Target, a CdiI immunity protein domain-containing protein from an unclassified Amycolatopsis (possibly a single domain of it): MPMSRHFEDFLTAYCAAEEDLTDTAKILRQHPDSELAQRVRAEIDTVISDRLLTLDDARRLMSRTFRTPAEAAEWLAARRVEWFGP

Starting antibody Fv, heavy and light variable domains: VH: EVKLVESGGGLGQPGGSLRLSCATSGFKNNRPPMNWARQPPGKALEWLGFIRHKNLGGTTEYSASVKGRFTISRDNSQGILYLQMNTLRAEDSATYYCARELFGPLAYWGQGTSVTVSS VL: DVLMTQTPLSLPVSLGDQASISCRFSQSVVDSNGVNFVEWYLQKSGQSPKLLIYKVPPGDSGVPDRFSGSGSGTDFTLKISRVEAEDLGVYYCFQNLHVPYTFGGGTKLEIK

The site was mostly helical. On the target, it included an acidic stretch (Glu8, Asp9, Glu18, Glu19 and Asp23), a hydrophobic patch (Phe10, Tyr14, Leu36 and Val40) and the basic Arg5 and Arg39. In the starting design, heavy-chain CDR-H1 and CDR-H2 faced the acidic stretch, CDR-H3 covered the patch, and the light chain met Arg5, His6 and the helix carrying Arg39. Residues are numbered sequentially along each chain, without an antibody numbering scheme.

All structures and outcomes here were computed rather than measured, so real binding may differ.

## Mutant 1: heavy-chain R52Y and light-chain E39N

Predicted affinity was far lower with R52Y and E39N than for the starting design. Heavy-chain Arg52, in CDR-H2, had formed salt bridges with target Glu8 and Asp9 and lain against target Arg5. Light-chain Glu39, in CDR-L1, had paired with target Arg39. Neither neutral replacement kept a steady contact, and the antibody adopted a different pose. Lost charge pairing was the likely cause, although the damage could not be divided between the mutations. The starting design stayed in place.

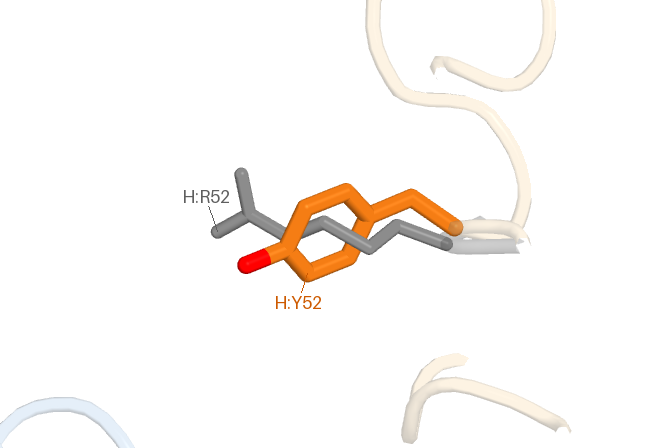
Heavy-chain R52Y, with the old side chain gray and the new one orange; target residues, blue in these close-ups, are too distant to appear here. Throughout, dashed lines are the polar contacts of just the one model drawn; the discussion ignores those that don't recur across predictions.

## Mutant 2: heavy-chain N29T

The modelled interface improved with N29T. In CDR-H1, Asn29 had touched target Glu19 and hydrogen bonded to both it and the backbone of target Ala13. Thr29 kept only the hydrogen bond to Glu19, so the contacts did not explain the gain. Possibly the β-branched threonine steadied the loop while still offering the carboxylate a donor. This became the best design so far.

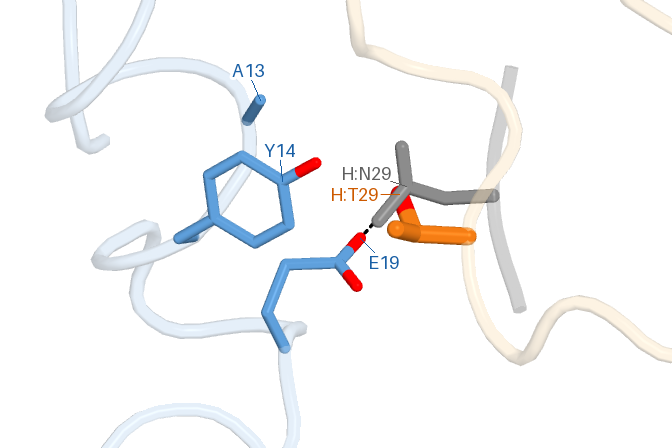
Heavy-chain N29T with target Ala13, Tyr14 and Glu19.

## Mutant 3: heavy-chain L56V and P105M

Together, L56V and P105M were predicted to stabilize the complex. In CDR-H2, Leu56 had rested against target Glu8, Asp9, Thr12 and Leu61, and the smaller valine retained Glu8 and Leu61. In CDR-H3, Pro105 had touched target Leu36, while the longer methionine reached Glu35 and Arg39 as well.

Nearby, heavy-chain Phe103 left target Tyr14, Ile27 and Leu28 for His6 and Phe7, and gained a backbone hydrogen bond to target Arg39. Replacing the rigid proline may have let the loop settle differently, but neither mutation was tested alone. Both were carried forward.

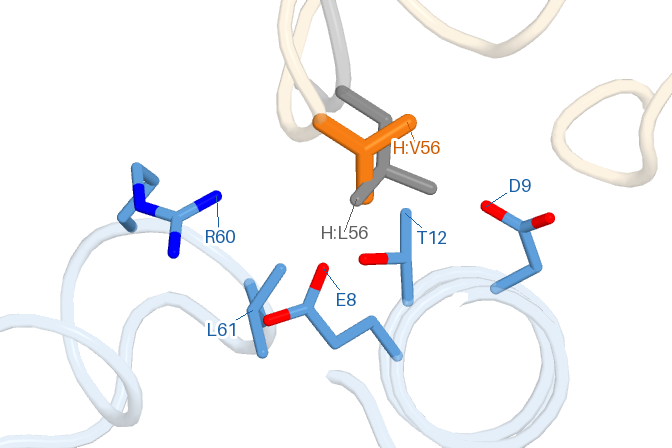
Heavy-chain L56V with target Glu8, Asp9, Thr12, Arg60 and Leu61.

## Mutant 4: light-chain P57A

P57A left computed binding about the same. Pro57, in CDR-L2, had only grazed target His31, and alanine did likewise, while light-chain Lys55 picked up a contact with that histidine. The proline ring seemed to contribute little at this edge of the site. The mutation was not kept.

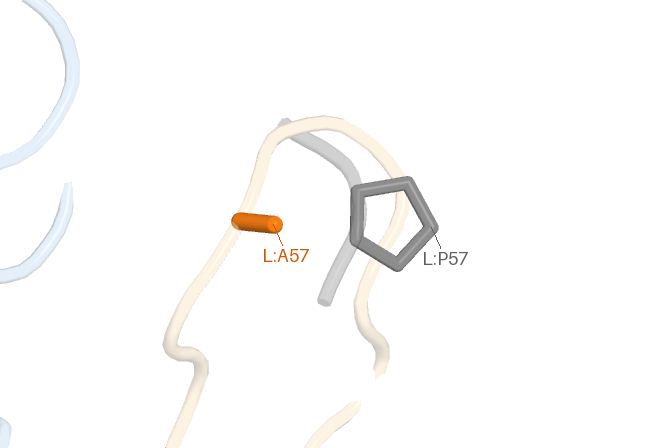
Light-chain P57A, with no target residue near enough to be drawn.

## Mutant 5: light-chain P57V

With P57V, predicted affinity was essentially unchanged. Valine, like proline, just brushed target His31, so a branched hydrophobic group apparently found nothing to fill. In light-chain CDR-L3, Asn96 lost its hydrogen bond to target Arg39, and Leu97 and Tyr101 each lost a contact with target Arg5, without evident cost. Pro57 stayed.

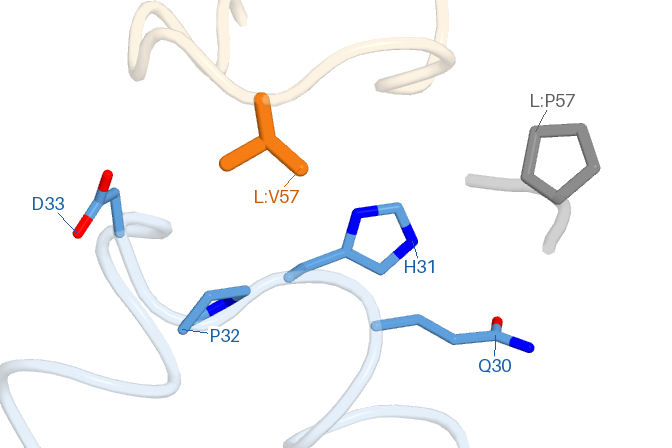
Light-chain P57V with target Gln30, His31, Pro32 and Asp33.

## Mutant 6: light-chain F37L

The modelled interface held level after F37L. Phe37, in CDR-L1, had lain against target His6 and Arg39, and leucine covered the same residues. Hydrogen bonds nearby were rearranged: target His6 gained heavy-chain Glu101 and light-chain Asn96 as partners but lost the backbone of heavy-chain Gly104. Hydrophobic bulk appeared sufficient here, with no need for an aromatic ring. The mutation was not carried forward.

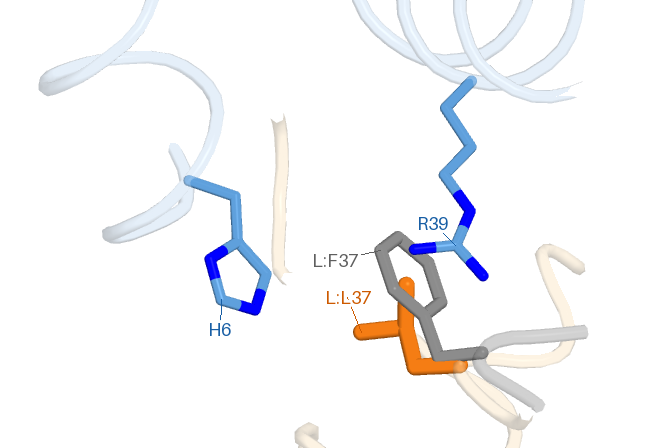
Light-chain F37L with target His6 and Arg39.

## Mutant 7: heavy-chain P32S and R52N

Computed binding fell sharply when P32S and R52N were combined. Pro32, in CDR-H1, had sat against target Ala13 and Tyr14, and Arg52 had supplied the positive charge for target Glu8 and Asp9. The mutant could not be placed reliably on the target, so its new contacts were unknown. Asparagine lacks arginine's charge and reach, and serine lacks proline's rigidity, so either could have contributed. Both were discarded.

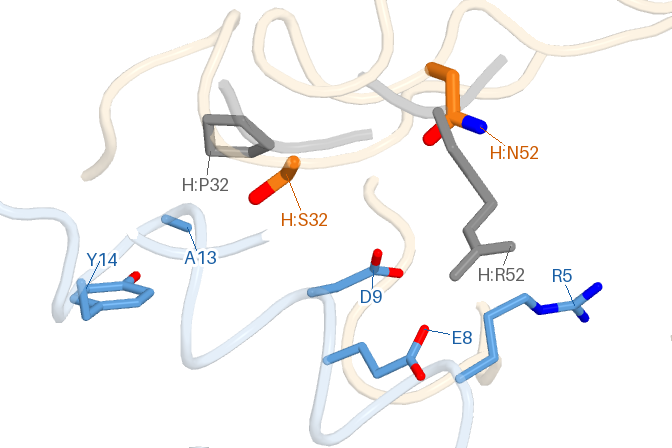
Heavy-chain P32S and R52N with target Arg5, Glu8, Asp9, Ala13 and Tyr14.

## Mutant 8: heavy-chain M105P and light-chain V35N

This pair, M105P and V35N, was predicted to destabilize the complex. Restoring heavy-chain Pro105 kept the contact with target Leu36 but gave up Glu35 and Arg39. In CDR-L1, light-chain Asn35 lay against target Arg39 as valine had, and added a hydrogen bond to its backbone.

Meanwhile, the backbones of heavy-chain Phe103 and Gly104 lost their hydrogen bonds to target Arg39 and His6, respectively. This fitted the idea from mutant 3 that methionine allowed a better CDR-H3 conformation, though V35N could have shared the blame. Neither mutation was kept.

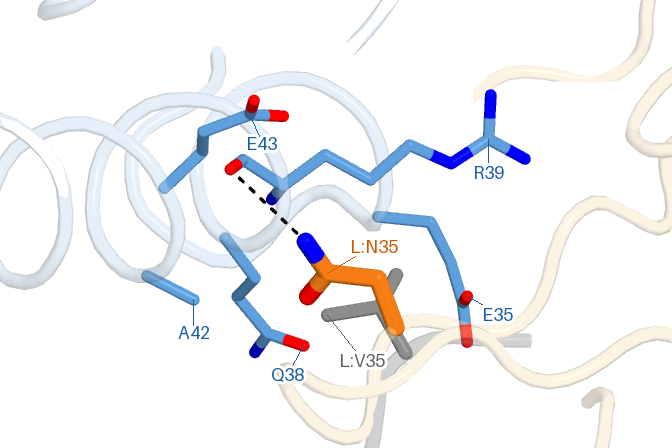
Light-chain V35N with target Glu35, Gln38, Arg39, Ala42 and Glu43.

## Mutant 9: heavy-chain F50Y and E101A

F50Y with E101A made no real difference to predicted affinity. In CDR-H2, Tyr50 made fuller contact with target Arg5 than phenylalanine had. In CDR-H3, Ala101 removed a negative charge near target Asp9 and made no steady contact itself. Both changes looked chemically helpful, but light-chain Asn96 and Tyr101 lost contacts with target Arg5, which may have offset any benefit. The best design so far was unchanged.

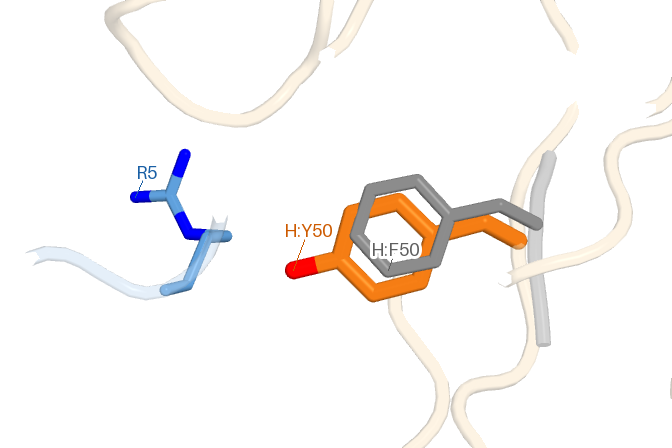
Heavy-chain F50Y with target Arg5.

## Mutant 10: light-chain E39D

The modelled interface deteriorated badly with E39D. Glu39 had formed a salt bridge with target Arg39, whereas aspartate, with the same charge but one methylene fewer, made no steady contact. The losses spread: heavy-chain Val56 left target Glu8, heavy-chain Met105 left target Leu36, and light-chain Asn33 left target Ala42. The position apparently needed glutamate's reach, which the asparagine of mutant 1 also lacked. Glu39 was retained.

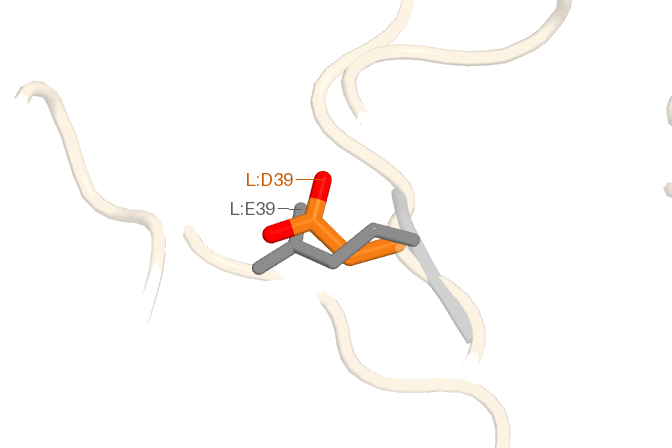
Light-chain E39D, with no target residue close enough to be shown.

## Mutant 11: heavy-chain L102D

Computed binding went up with L102D. Leu102, in CDR-H3, had touched target Tyr14 and Leu36. Aspartate gave up Leu36 but stayed against Tyr14 and hydrogen bonded to it. A carboxylate is a good acceptor for a tyrosine hydroxyl, and at the border of the hydrophobic patch that was plausibly worth more than the lost nonpolar contact.

Heavy-chain Arg31 also reached target Ala16, and light-chain Pro57 settled against target His31, while light-chain Asn96 and Leu97 lost hydrogen bonds to target Arg39 and Arg5, respectively. This became the best design so far.

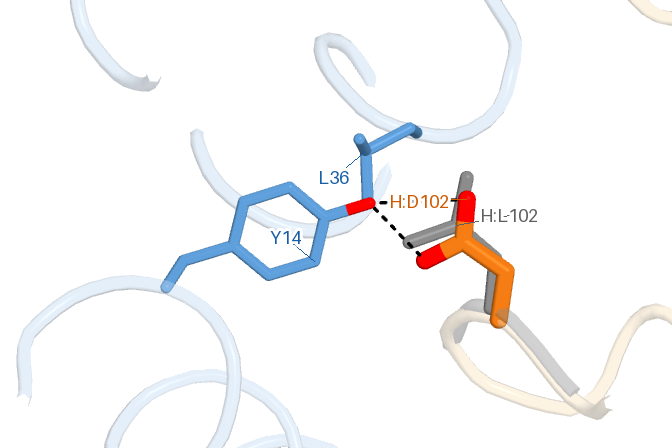
Heavy-chain L102D with target Tyr14 and Leu36.

## Mutant 12: light-chain N96S

N96S was predicted neither to stabilize nor to destabilize the complex. Asn96, in CDR-L3, had made backbone hydrogen bonds with target Arg5 and His6, and serine preserved them. Such bonds depend mainly on loop position, which probably explained why a smaller polar side chain served equally well. Asn96 stayed.

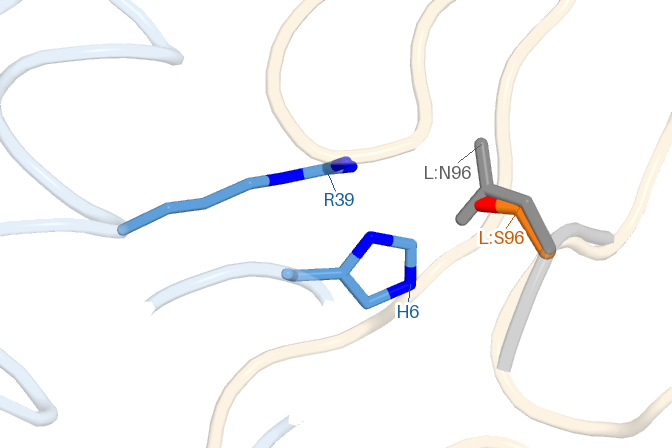
Light-chain N96S with target His6 and Arg39.

## Mutant 13: light-chain P57N

Predicted affinity hardly moved with P57N. Proline's contact with target His31 gave way to a backbone hydrogen bond with the same residue. With alanine, valine and asparagine all performing like proline, this position seemed too peripheral to matter much. The mutation was not adopted.

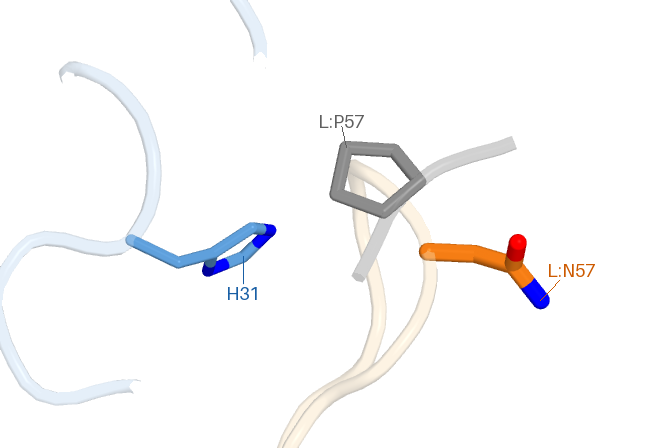
Light-chain P57N with target His31.

## Mutant 14: heavy-chain F103Y

After F103Y, computed binding stayed about where it had been. Tyrosine kept the CDR-H3 phenylalanine's contacts with target His6, Phe7, Phe10, Leu36, Arg39 and Val40, along with the backbone hydrogen bond to Arg39. It added a hydrogen bond to target Glu43, while heavy-chain Arg31 lost touch with target Ala16. The shared ring probably did most of the work, and the new bond may only have repaid the cost of taking a hydroxyl out of water. Phe103 remained.

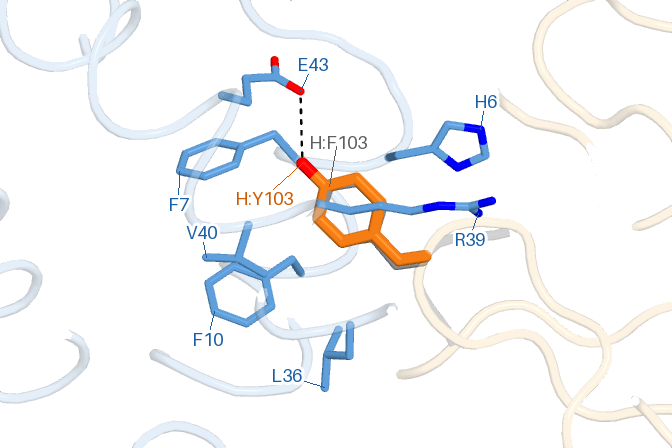
Heavy-chain F103Y with target His6, Phe7, Phe10, Leu36, Arg39, Val40 and Glu43.

## Mutant 15: heavy-chain K28G

K28G was predicted to destabilize the complex severely. Lys28, in CDR-H1, had formed a salt bridge with target Asp23, whereas glycine only skimmed target Tyr14 and Ile27. The pose shifted, with heavy-chain Thr29 losing its hydrogen bond to target Glu19 and heavy-chain Arg31 leaving target Thr12. New contacts from heavy-chain Phe27 to target His31 and Ser34 did not compensate. The lysine likely anchored the loop, although glycine's flexibility may have added to the damage. The mutation was dropped.

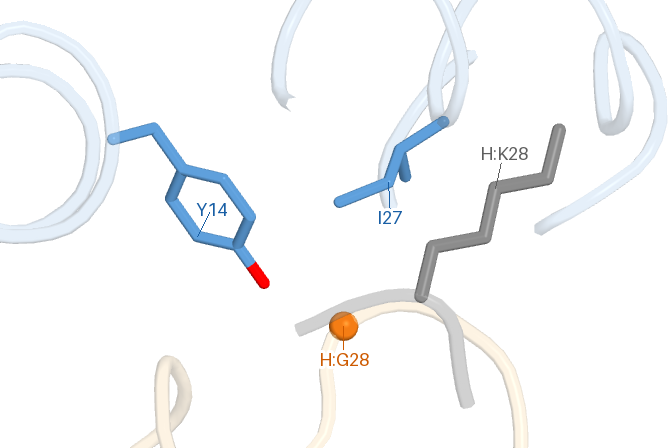
Heavy-chain K28G with target Tyr14 and Ile27.

## Mutant 16: heavy-chain R52I and light-chain N33H

Predicted affinity was much lower for R52I with N33H. Heavy-chain Ile52 could not form arginine's salt bridges with target Glu8 and Asp9, and only grazed Asp9. In CDR-L1, light-chain Asn33 had touched target Ala42 and Glu43 and hydrogen bonded to Thr46. Histidine instead met target Met1 and hydrogen bonded to the backbone of target Pro2. Every mutant lacking Arg52 had fared very poorly, which pointed to that residue, but each also carried a second mutation. Neither change was kept.

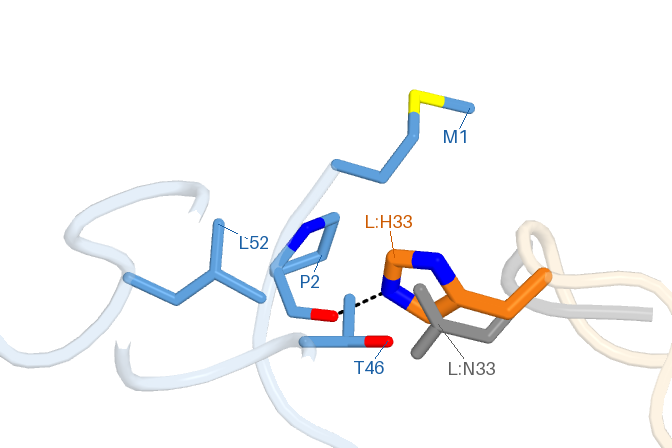
Light-chain N33H with target Met1, Pro2, Thr46 and Leu52.

## The overall best design

Mutant 11 was the best overall, carrying heavy-chain N29T, L56V, P105M and L102D with the original light chain. Its predicted affinity was far higher than the starting design's, and its interface was modelled with confidence.

Final sequence: VH: EVKLVESGGGLGQPGGSLRLSCATSGFKTNRPPMNWARQPPGKALEWLGFIRHKNVGGTTEYSASVKGRFTISRDNSQGILYLQMNTLRAEDSATYYCAREDFGMLAYWGQGTSVTVSS VL: DVLMTQTPLSLPVSLGDQASISCRFSQSVVDSNGVNFVEWYLQKSGQSPKLLIYKVPPGDSGVPDRFSGSGSGTDFTLKISRVEAEDLGVYYCFQNLHVPYTFGGGTKLEIK

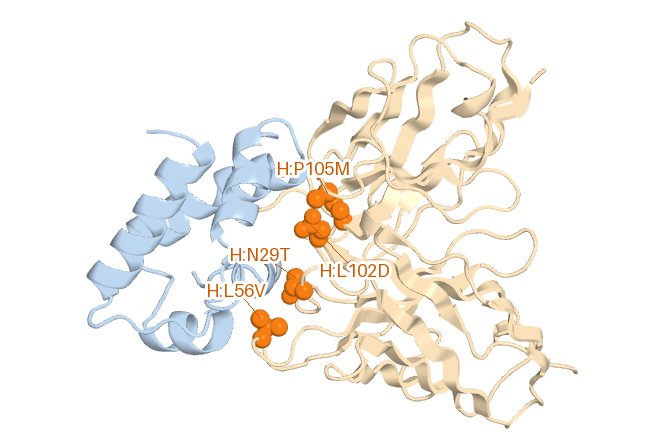
The whole final complex, with the target pale blue, the antibody pale orange and side chains that differ from the start as orange spheres.

## What the target wanted from a binder

The predictions favored long, oppositely charged side chains facing the target's charges. The clearest cases were light-chain Glu39 against target Arg39 and heavy-chain Lys28 against target Asp23. Heavy-chain Arg52 against target Glu8 and Asp9 was strongly implicated too. Heavy-chain Arg31 paired with target Glu18 and Glu19 but was never varied.

At the hydrophobic patch, the models favored an aromatic ring at heavy-chain 103, either phenylalanine or tyrosine, with aspartate at heavy-chain 102 to hydrogen bond with target Tyr14. They preferred threonine to asparagine at heavy-chain 29, facing target Glu19, and favored heavy-chain Val56 and Met105 as a pair. Light-chain 37 accepted either hydrophobic residue tried, light-chain 96 either small polar one, and light-chain 57 every replacement tested.

The predictions argued against neutralizing or shortening the charged anchors, even by a swap as mild as glutamate to aspartate, and probably against proline at heavy-chain 105. An added hydrogen bond did not by itself ensure higher computed binding, and mattered less than keeping those salt bridges within reach.